Mutating a nanobody against a bacterial flavin-nucleotide-binding protein

The starting design is a 118-residue nanobody (VHH) that meets its target, a bacterial flavin-nucleotide-binding protein, with all three CDR loops and part of its framework. Every structure and every effect on binding described here is predicted by computation, not measured.

Target sequence: MRRKEFEVRKKDQIEDVLKTAEVGYLAFNGPDGWPRITPLNFVYDGRVLWHGAIAGERFECLKADPRATFSAVGLYRYLPSHLASEENATSATAAFKSVLVRGRCRVIEDAEEKCAILNQIMAKYQPEGRYRKVSPQESIYSKVLLATGVYALTPEEMVGKFKFAQNKSEEDRRKIAAKLKEKGGPVDWIVAEEILKTLS

Starting design: QVQLQESGGGLVQAGGSLRLSCAASGYTVDFALMGWYRQAPGKEREFVAAILTSGDIGYADSVKGRFTISRDNAKNTVYLQMNSLKPEDTAVYYCAAQRRISSEIDYWGQGTQVTVSS

Co-folded model of the target and the binder:
């Protein structure tokens, strides 16, 4: 039985997770009937965008069948059982925002668009800069731009799973939130607020 | 080189308001998490407020309902609107940034003094 209280279909909430998440996972079909899954650094602009090799198994699999599923986790906190019960291990859970995106992959061919996407990836993962902006006109990049593919997954269906102890009693949700705030960091305070929001 | 610069601190009477700003300079990006922390004399630095790129916000209980964190991506600036200030809010306020939700804080500002007189 699926738990509907965790399901999220609102596009803006799903997109917020995609903008926050550090790593995503691309799943795609292999020719031997086994599923493939690879981690990606990515950016999101209405599409899931990444770079990678222009050869190899992932490239060939996606050329043969461009269907893929992408998953990412944004906010995450393990909730030990003792936040609610000193005795009962079944109280253990996790708080998180996750998304699942189905769509089709394609290659980005335009040189200016490739460089724009590569610069977005650099900005997300290296906000301190300390590199020359990627451009088709920069000779230091000419060889690597030929060897690097840029890819897009266009979403056809998106669904989120946001779990913040909604399935627990109001008493337990209040206990968990209070315990997270004790000597907690900023993530613990944010998760505590999300749990408390479920009480309304 | 990324730098965080706080401004807007000062002396204010109890019940008053201040707005702190934290301008990021160097390379312009959205950090995964931006936050405000404070440290009173003789006390440990404590969490005040944080905002994720997603817009998710957390507040310390001592400031919830009185303080508002916000972000202006076009100006690469984070704000802390502090209303109904109390003498207990007297501290040095620090802006902080993390590139990753799960990492340590990557950057700290120099701090700005807020003093609330009774």
């Amino acid at each position: 039985m699926r738990r509907k209280e965790f399901e999220v279909r609102k596009k803006d909430q799903i997109e917020d997770v995609l903008k926050t998440a550090e790593v995503g996972y691309l799943a795609f079909n292999g020719p031997d009937g086994w599923p493939r899954i690879t981690p990606l650094n990515f950016v999101y602009d209405g599409r899931v965008l990444w770079h990678g090799a222009i050869a190899g198994e992932r490239f060939e699999c996606l050329k043969a069948d461009p269907r893929a599923t992408f998953s990412a986790v944004g906010l995450y906190r393990y909730l030990p059982s003792h936040l609610a019960s000193e005795e009962n291990a079944t109280s253990a859970t996790a708080a998180f925002k996750s998304v699942l995106v189905r769509g089709r992959c394609r290659v980005i061919e335009d040189a200016e668009e490739k460089c724009a996407i590569l610069n977005q990836i650099m900005a997300k993962y290296q906000p301190e800069g300390r590199y020359r902006k990627v451009s088709p006109q920069e000779s230091i990049y000419s060889k690597v731009l030929l060897a690097t593919g840029v890819y897009a997954l266009t979403p056809e269906e998106m669904v989120g799973k946001f779990k913040f102890a909604q399935n627990k009693s109001e008493e337990d949700r209040r206990k968990i939130a209070a315990k997270l705030k004790e000597k907690g960091g900023p993530v613990d305070w944010i998760v505590a607020e999300e749990i408390l929001k479920t009480l309304s | 080189q990324v730098q965080l610069q706080e401004s807007g601190g000062g002396l204010v009477q109890a019940g008053g308001s201040l707005r702190l700003s934290c301008a990021a300079s160097g390379y312009t990006v959205d950090f995964a998490l931006m936050g405000w922390y404070r440290q009173a004399p003789g006390k440990e630095r404590e969490f005040v407020a944080a905002i994720l790129t997603s817009g998710d916000i957390g507040y310390a209980d001592s400031v919830k309902g009185r303080f508002t964190i916000s972000r202006d991506n076009a100006k690469n600036t984070v704000y802390l609107q502090m209303n109904s200030l109390k003498p207990e809010d007297t501290a040095v306020y620090y802006c902080a940034a993390q590139r990753r939700i799960s990492s340590e804080i990557d950057y700290w500002g120099q701090g700005t003094q807020v003093t609330v007189s009774s």

Numbering runs sequentially along each chain, without an antibody scheme. In CDR1, Tyr27 rests on the target's Pro127 and Glu128, and Leu33 on its Pro186. In CDR2, Ser54 meets the target's Asp16 and Thr20, while Asp56 pairs with its Lys97. Arg99 and Arg100 of CDR3 form salt bridges to the target's Glu128 and Glu22. Framework residues Phe47, Ala60, Asp61 and Lys64 lie along the target's helical surface from Lys181 to Glu193. Each design below is built from, and compared with, the best so far, called the reference.

1. Problem: Weaker or stronger, the binder with arginine in place of Asp30 (CDR1) and glutamate in place of Ser54 (CDR2)? Solution: Much stronger, as predicted. Asp30 has no steady partner, whereas Arg30 reaches the target's Lys124 and hydrogen-bonds to the backbone of its Lys19. Glu54 gives up serine's hold on the target's Thr20 and only grazes Asp16. The pose shifts: the binder's Tyr27 leaves the target's Pro127 and Glu128, and Phe31 settles against its Ala21, Glu22 and Tyr125. Arginine's long reach plausibly helps, but the two mutations cannot be credited separately. Both carry forward in the new reference.

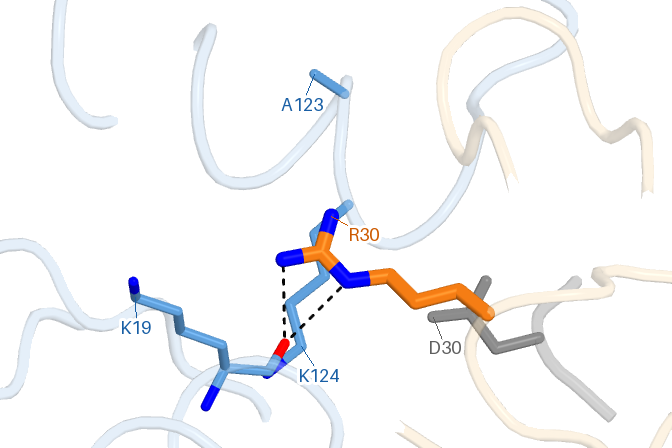
Arginine in place of Asp30 near the target's Lys19 and Lys124, with the old binder laid onto the new pose, the old side chain gray, the new one orange and target residues blue. Only one of the repeated predictions is pictured each time, with dashes for its possible hydrogen bonds; the text counts only contacts that most of the models share.

2. Problem: Where does the design with arginine in place of Asp56, in CDR2, land relative to the reference? Solution: Far below it in predicted binding. Asp56 lies against the target's Leu75 and forms a salt bridge with Lys97, although the acidic Asp16 and Glu194 are also close. The arginine design yields no reliable pose, so its contacts cannot be read. The likely lesson is that pairing with Lys97 matters more than complementing those nearby acids.

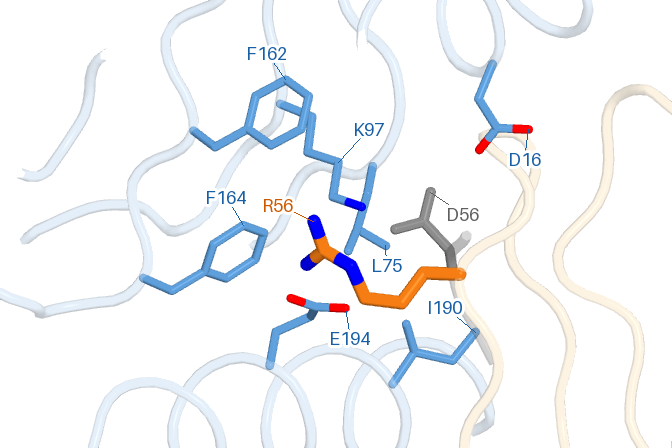
Arginine in place of Asp56, laid onto the earlier design's pose, near the target's Asp16, Leu75, Lys97 and Glu194.

3. Problem: Does isoleucine in place of Leu33, in CDR1, weaken the interaction? Solution: Yes, the predicted interaction weakens sharply. Leu33 rests on the target's Val187, and with isoleucine the complex cannot be modelled with confidence. Isoleucine is just as hydrophobic but branches nearer the backbone, so shape may matter here, though no contacts are available to confirm it.

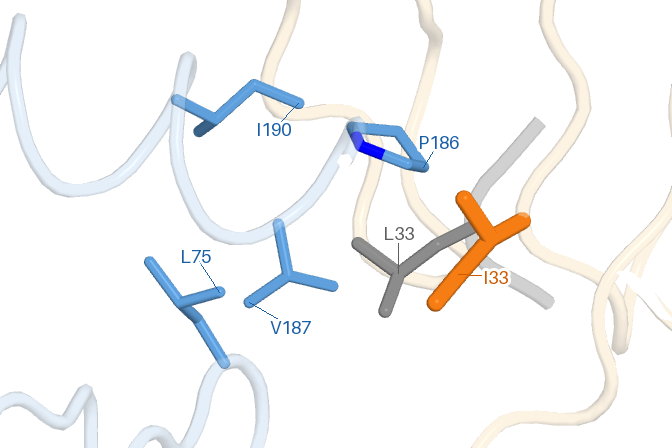
Isoleucine in place of Leu33 beside the target's Leu75, Pro186, Val187 and Ile190.

4. Problem: Does the binder come out weaker or stronger with isoleucine in place of Val29, in CDR1? Solution: Stronger, by prediction. Neither side chain touches the target steadily. Elsewhere, the binder's Arg30 and framework Asn73 gain contact with the target's Pro127, while Gly55 loses a backbone hydrogen bond to its Asp16. The effect appears indirect, perhaps because the larger side chain adjusts how the loop sits. This design becomes the reference.

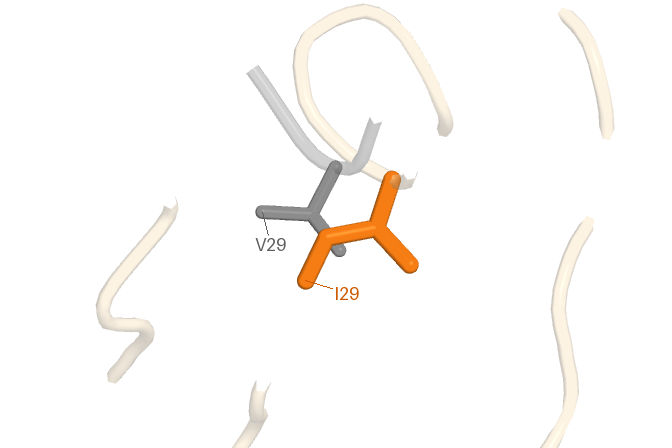
Isoleucine in place of Val29, with no target residue near enough to be drawn.

5. Problem: Where does the design with leucine in place of Phe31 (CDR1) and valine in place of Ile51 (CDR2) land? Solution: Its predicted binding falls far below the reference. Phe31 lies against the target's Glu22, Lys124 and Tyr125, whereas Leu31 keeps Lys124 and otherwise touches Thr20. Ile51 only brushes the target's Ile190, and Val51 has no lasting contact. The binder's Arg30 also leaves the target's Pro127. Losing the aromatic ring is a plausible cause, but this design alone cannot separate the mutations.

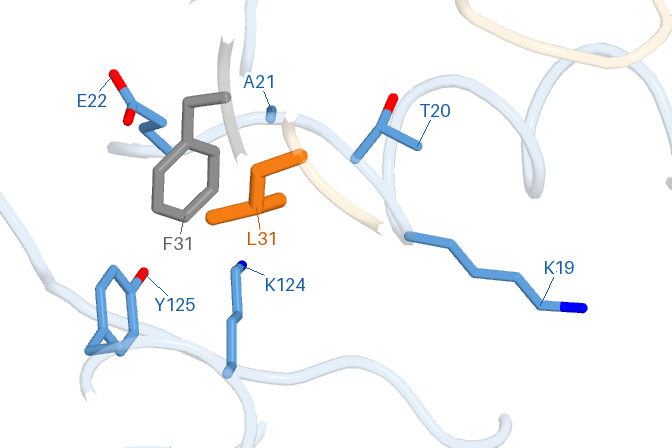
Leucine in place of Phe31 among the target's Thr20, Glu22, Lys124 and Tyr125.

6. Problem: Does alanine in place of Thr28, in CDR1, weaken the interaction? Solution: Yes, it is predicted to. Alanine still touches the target's Pro127, as threonine does, but the binder's Arg30 and Asn73 lose that proline, and Gln98 loses its hydrogen bond to the backbone of the target's Val187. A new bond from Arg100 to the target's Thr20 is apparently not enough to compensate. So small a side chain may support the loop less well.

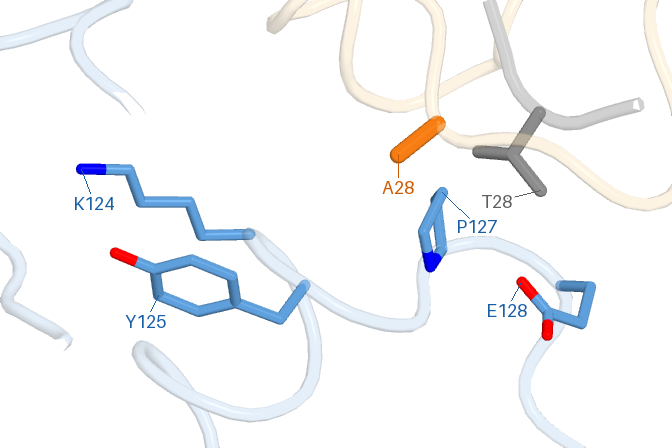
Alanine in place of Thr28 near the target's Pro127 and Glu128.

7. Problem: Weaker or stronger, the binder with leucine in place of Ile105, in CDR3? Solution: Weaker in the computed result. Ile105 covers the target's Gly185 and Pro186, but leucine keeps only the proline, and the binder's Gln98 comes away from the target's Val187. Isoleucine's branching seems to fit better where this target loop enters a helix.

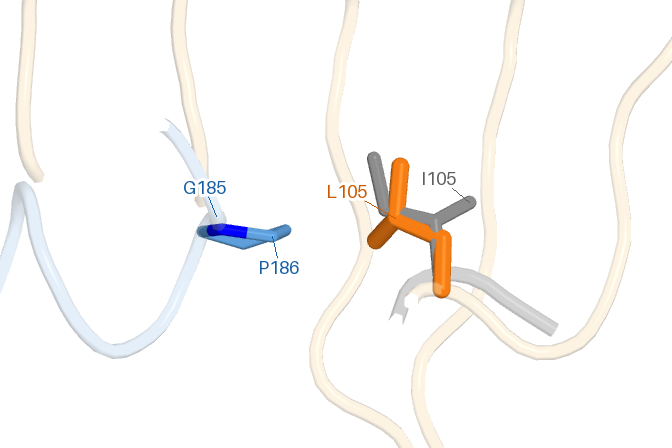
Leucine in place of Ile105 beside the target's Gly185 and Pro186.

8. Problem: Where does leucine in place of Phe31, on its own, land relative to the reference? Solution: Far below it, the prediction says. Leu31 keeps the target's Glu22 and Tyr125 but loses Lys124, and the binder's Arg30 and Asn73 slip off the target's Pro127. This mutation is therefore enough for a large loss without the valine of design 5. A broad, flat ring probably spans this patch in a way leucine cannot.

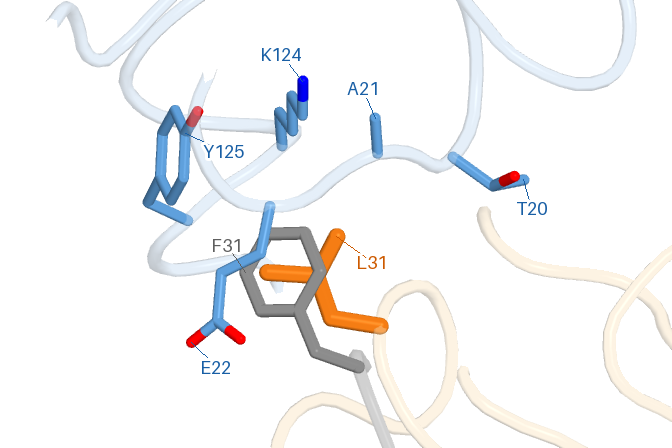
Leucine in place of Phe31 near the target's Glu22, Lys124 and Tyr125.

9. Problem: Does glutamine in place of Leu33 weaken the interaction? Solution: Yes, the modelled interaction weakens. In the current reference, Leu33 sits against the target's Pro186 and Val187, and glutamine retains only the valine. CDR2 contacts change too: Leu52 picks up the target's Pro186 and Ile190, while Thr53 loses its Asp16 and Thr20. A polar amide is probably a poor match for this nonpolar surface.

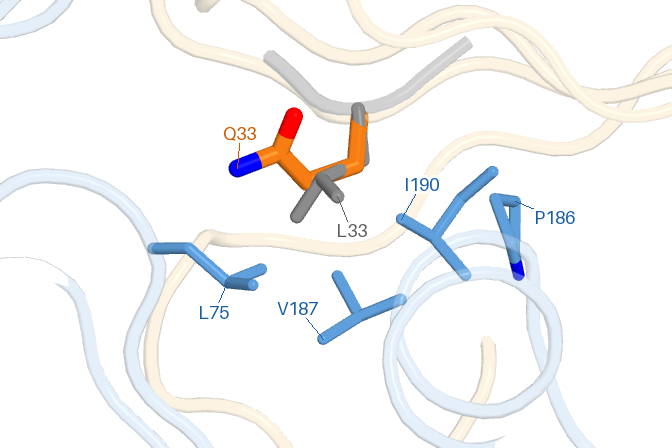
Glutamine in place of Leu33 near the target's Pro186, Val187 and Ile190.

10. Problem: Is the binder weaker or stronger with arginine in place of Leu33? Solution: It is predicted to be weaker. Like glutamine, arginine holds the target's Val187 but loses Pro186, and the binder's Leu52 moves onto that surface. The binder's Gly55 and Arg100 lose hydrogen bonds to the target's Lys97 and Thr20, respectively. Together with the isoleucine result, this suggests the site favors leucine's shape as well as its hydrophobicity.

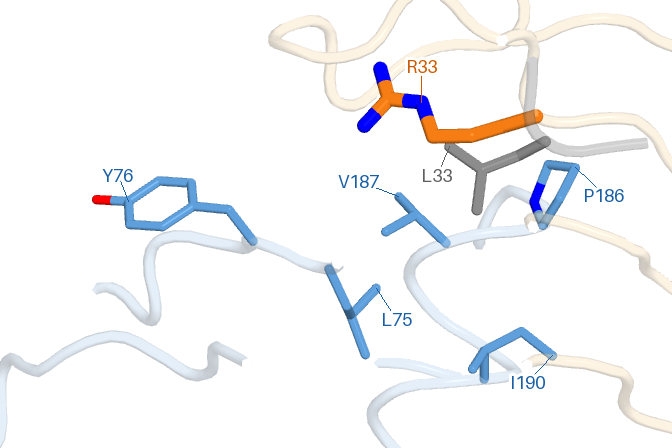
Arginine in place of Leu33 near the target's Leu75, Pro186, Val187 and Ile190.

11. Problem: Where does the design with tyrosine in place of Asp56 land? Solution: Far below the reference in computed binding. Tyrosine hydrogen-bonds to the target's Lys97 and reaches Ile190 and Glu194, but gives up the salt bridge and the contact with Leu75. Nearby, the binder's Thr53 and Gly55 lose hydrogen bonds to the target's Asp16 and Lys97. Since arginine also fares badly, a small, negatively charged side chain appears to suit this position.

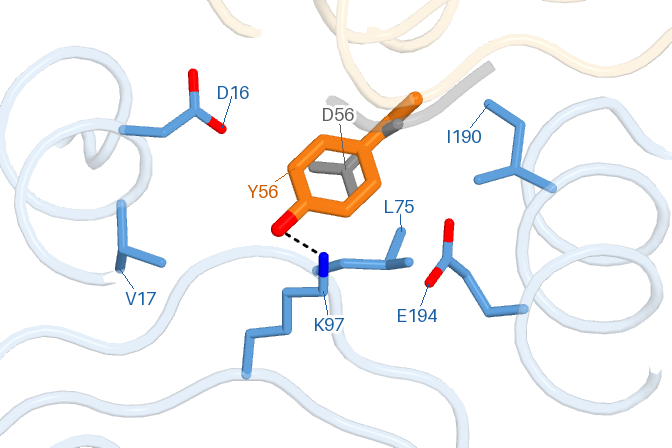
Tyrosine in place of Asp56 among the target's Leu75, Lys97, Ile190 and Glu194.

12. Problem: Does serine in place of Gly55, in CDR2, weaken the interaction? Solution: No, the predicted interaction tightens greatly. Gly55 bonds to the target's Lys97 through its backbone, whereas Ser55 hydrogen-bonds to the target's Asp16. In CDR3, Ser103 also gains a backbone hydrogen bond to the target's Lys183. A small hydroxyl is a good partner for a carboxylate, and serine may also make the loop less floppy. This design becomes the reference.

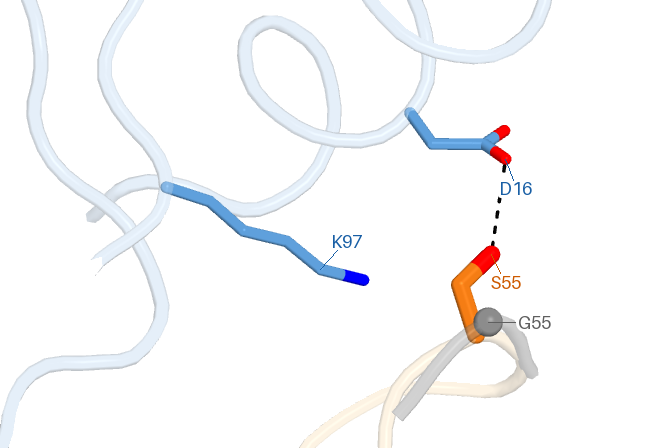
Serine in place of Gly55 near the target's Asp16 and Lys97.

13. Problem: Weaker or stronger, the binder with isoleucine in place of Gly58, in CDR2? Solution: Much weaker, as modelled. Glycine scarcely meets the target's Ile190 and Glu193, while isoleucine presses against both and against Trp189. However, framework Lys64 loses its salt bridge to the target's Glu193, and Asp56 leaves its Leu75. The added bulk probably props the binder away from the helix, costing more than the new contacts return.

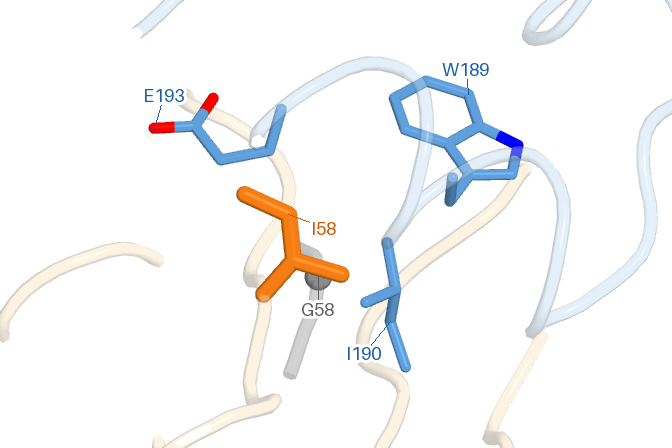
Isoleucine in place of Gly58 beside the target's Trp189, Ile190 and Glu193.

14. Problem: Where does the design with isoleucine in place of Leu33 and methionine in place of Arg100 (CDR3) land? Solution: Below the reference in predicted binding. Here Ile33 keeps leucine's contacts with the target's Pro186 and Val187. Met100 trades arginine's hydrogen bond to the backbone of the target's Thr20 for contact with its Leu75 and Tyr76. The binder's Arg30 loses its hold on the target's Lys124 and Pro127. Isoleucine alone does badly in design 3, on an earlier reference, so methionine's own effect remains unknown.

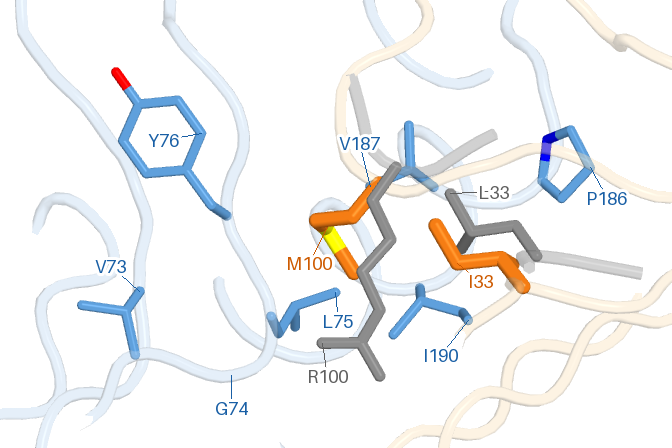
Methionine in place of Arg100 and isoleucine in place of Leu33, near the target's Leu75, Tyr76, Pro186 and Val187.

15. Problem: Does tyrosine in place of Thr28 weaken the interaction? Solution: No, predicted binding is essentially unaffected. Thr28 only skims the target's Glu128, and tyrosine lies against it. The binder's Arg30 moves its hydrogen bond from the backbone of the target's Lys124 to that of Tyr125, and framework Tyr37 loses the target's Pro186. The gains and losses seem to cancel, and the reference keeps threonine.

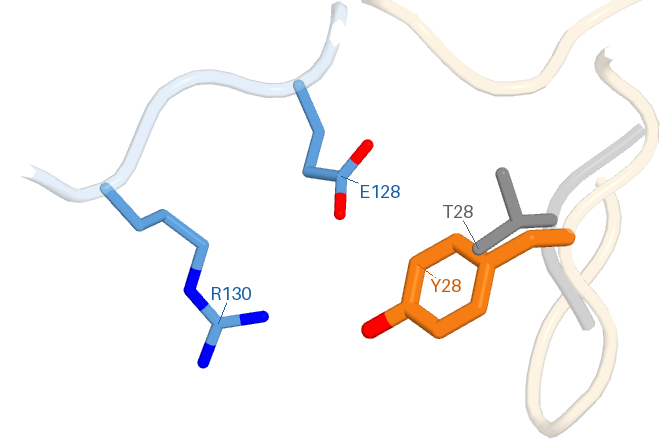
Tyrosine in place of Thr28 near the target's Glu128 and Arg130.

The best overall is design 12, which carries Ile29, Arg30, Glu54 and Ser55. Its interface is modelled with confidence, and it is predicted to bind far better than the starting design.

Final design: QVQLQESGGGLVQAGGSLRLSCAASGYTIRFALMGWYRQAPGKEREFVAAILTESDIGYADSVKGRFTISRDNAKNTVYLQMNSLKPEDTAVYYCAAQRRISSEIDYWGQGTQVTVSS

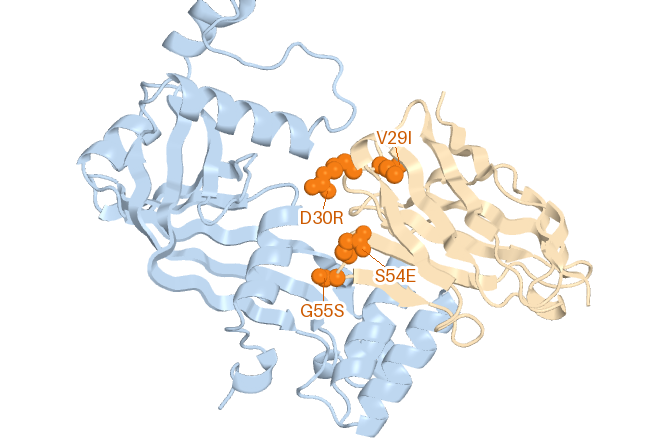
The whole final complex, with the target pale blue, the binder pale orange and side chains that differ from the start as orange spheres.

Against this target, the predictions favor an aromatic ring at binder position 31, spanning the target's Glu22, Lys124 and Tyr125. Beside it, Arg30 reaches the target's Lys124 backbone and Pro127, although arginine is only tested together with Glu54. Isoleucine at 29 seems to help indirectly. The nonpolar surface around the target's Pro186 favors leucine at binder position 33 and isoleucine at 105. In CDR2, the predictions favor serine at 55 for the target's Asp16, aspartate at 56 for its Lys97, and glycine at 58, with framework Lys64 paired to the target's Glu193.

They disfavor leucine at 31, polar or charged side chains at 33, replacing the acid at 56, bulk at 58, and alanine at 28, where tyrosine is tolerated. Even exchanging leucine and isoleucine at 33 or 105 is predicted to cost binding.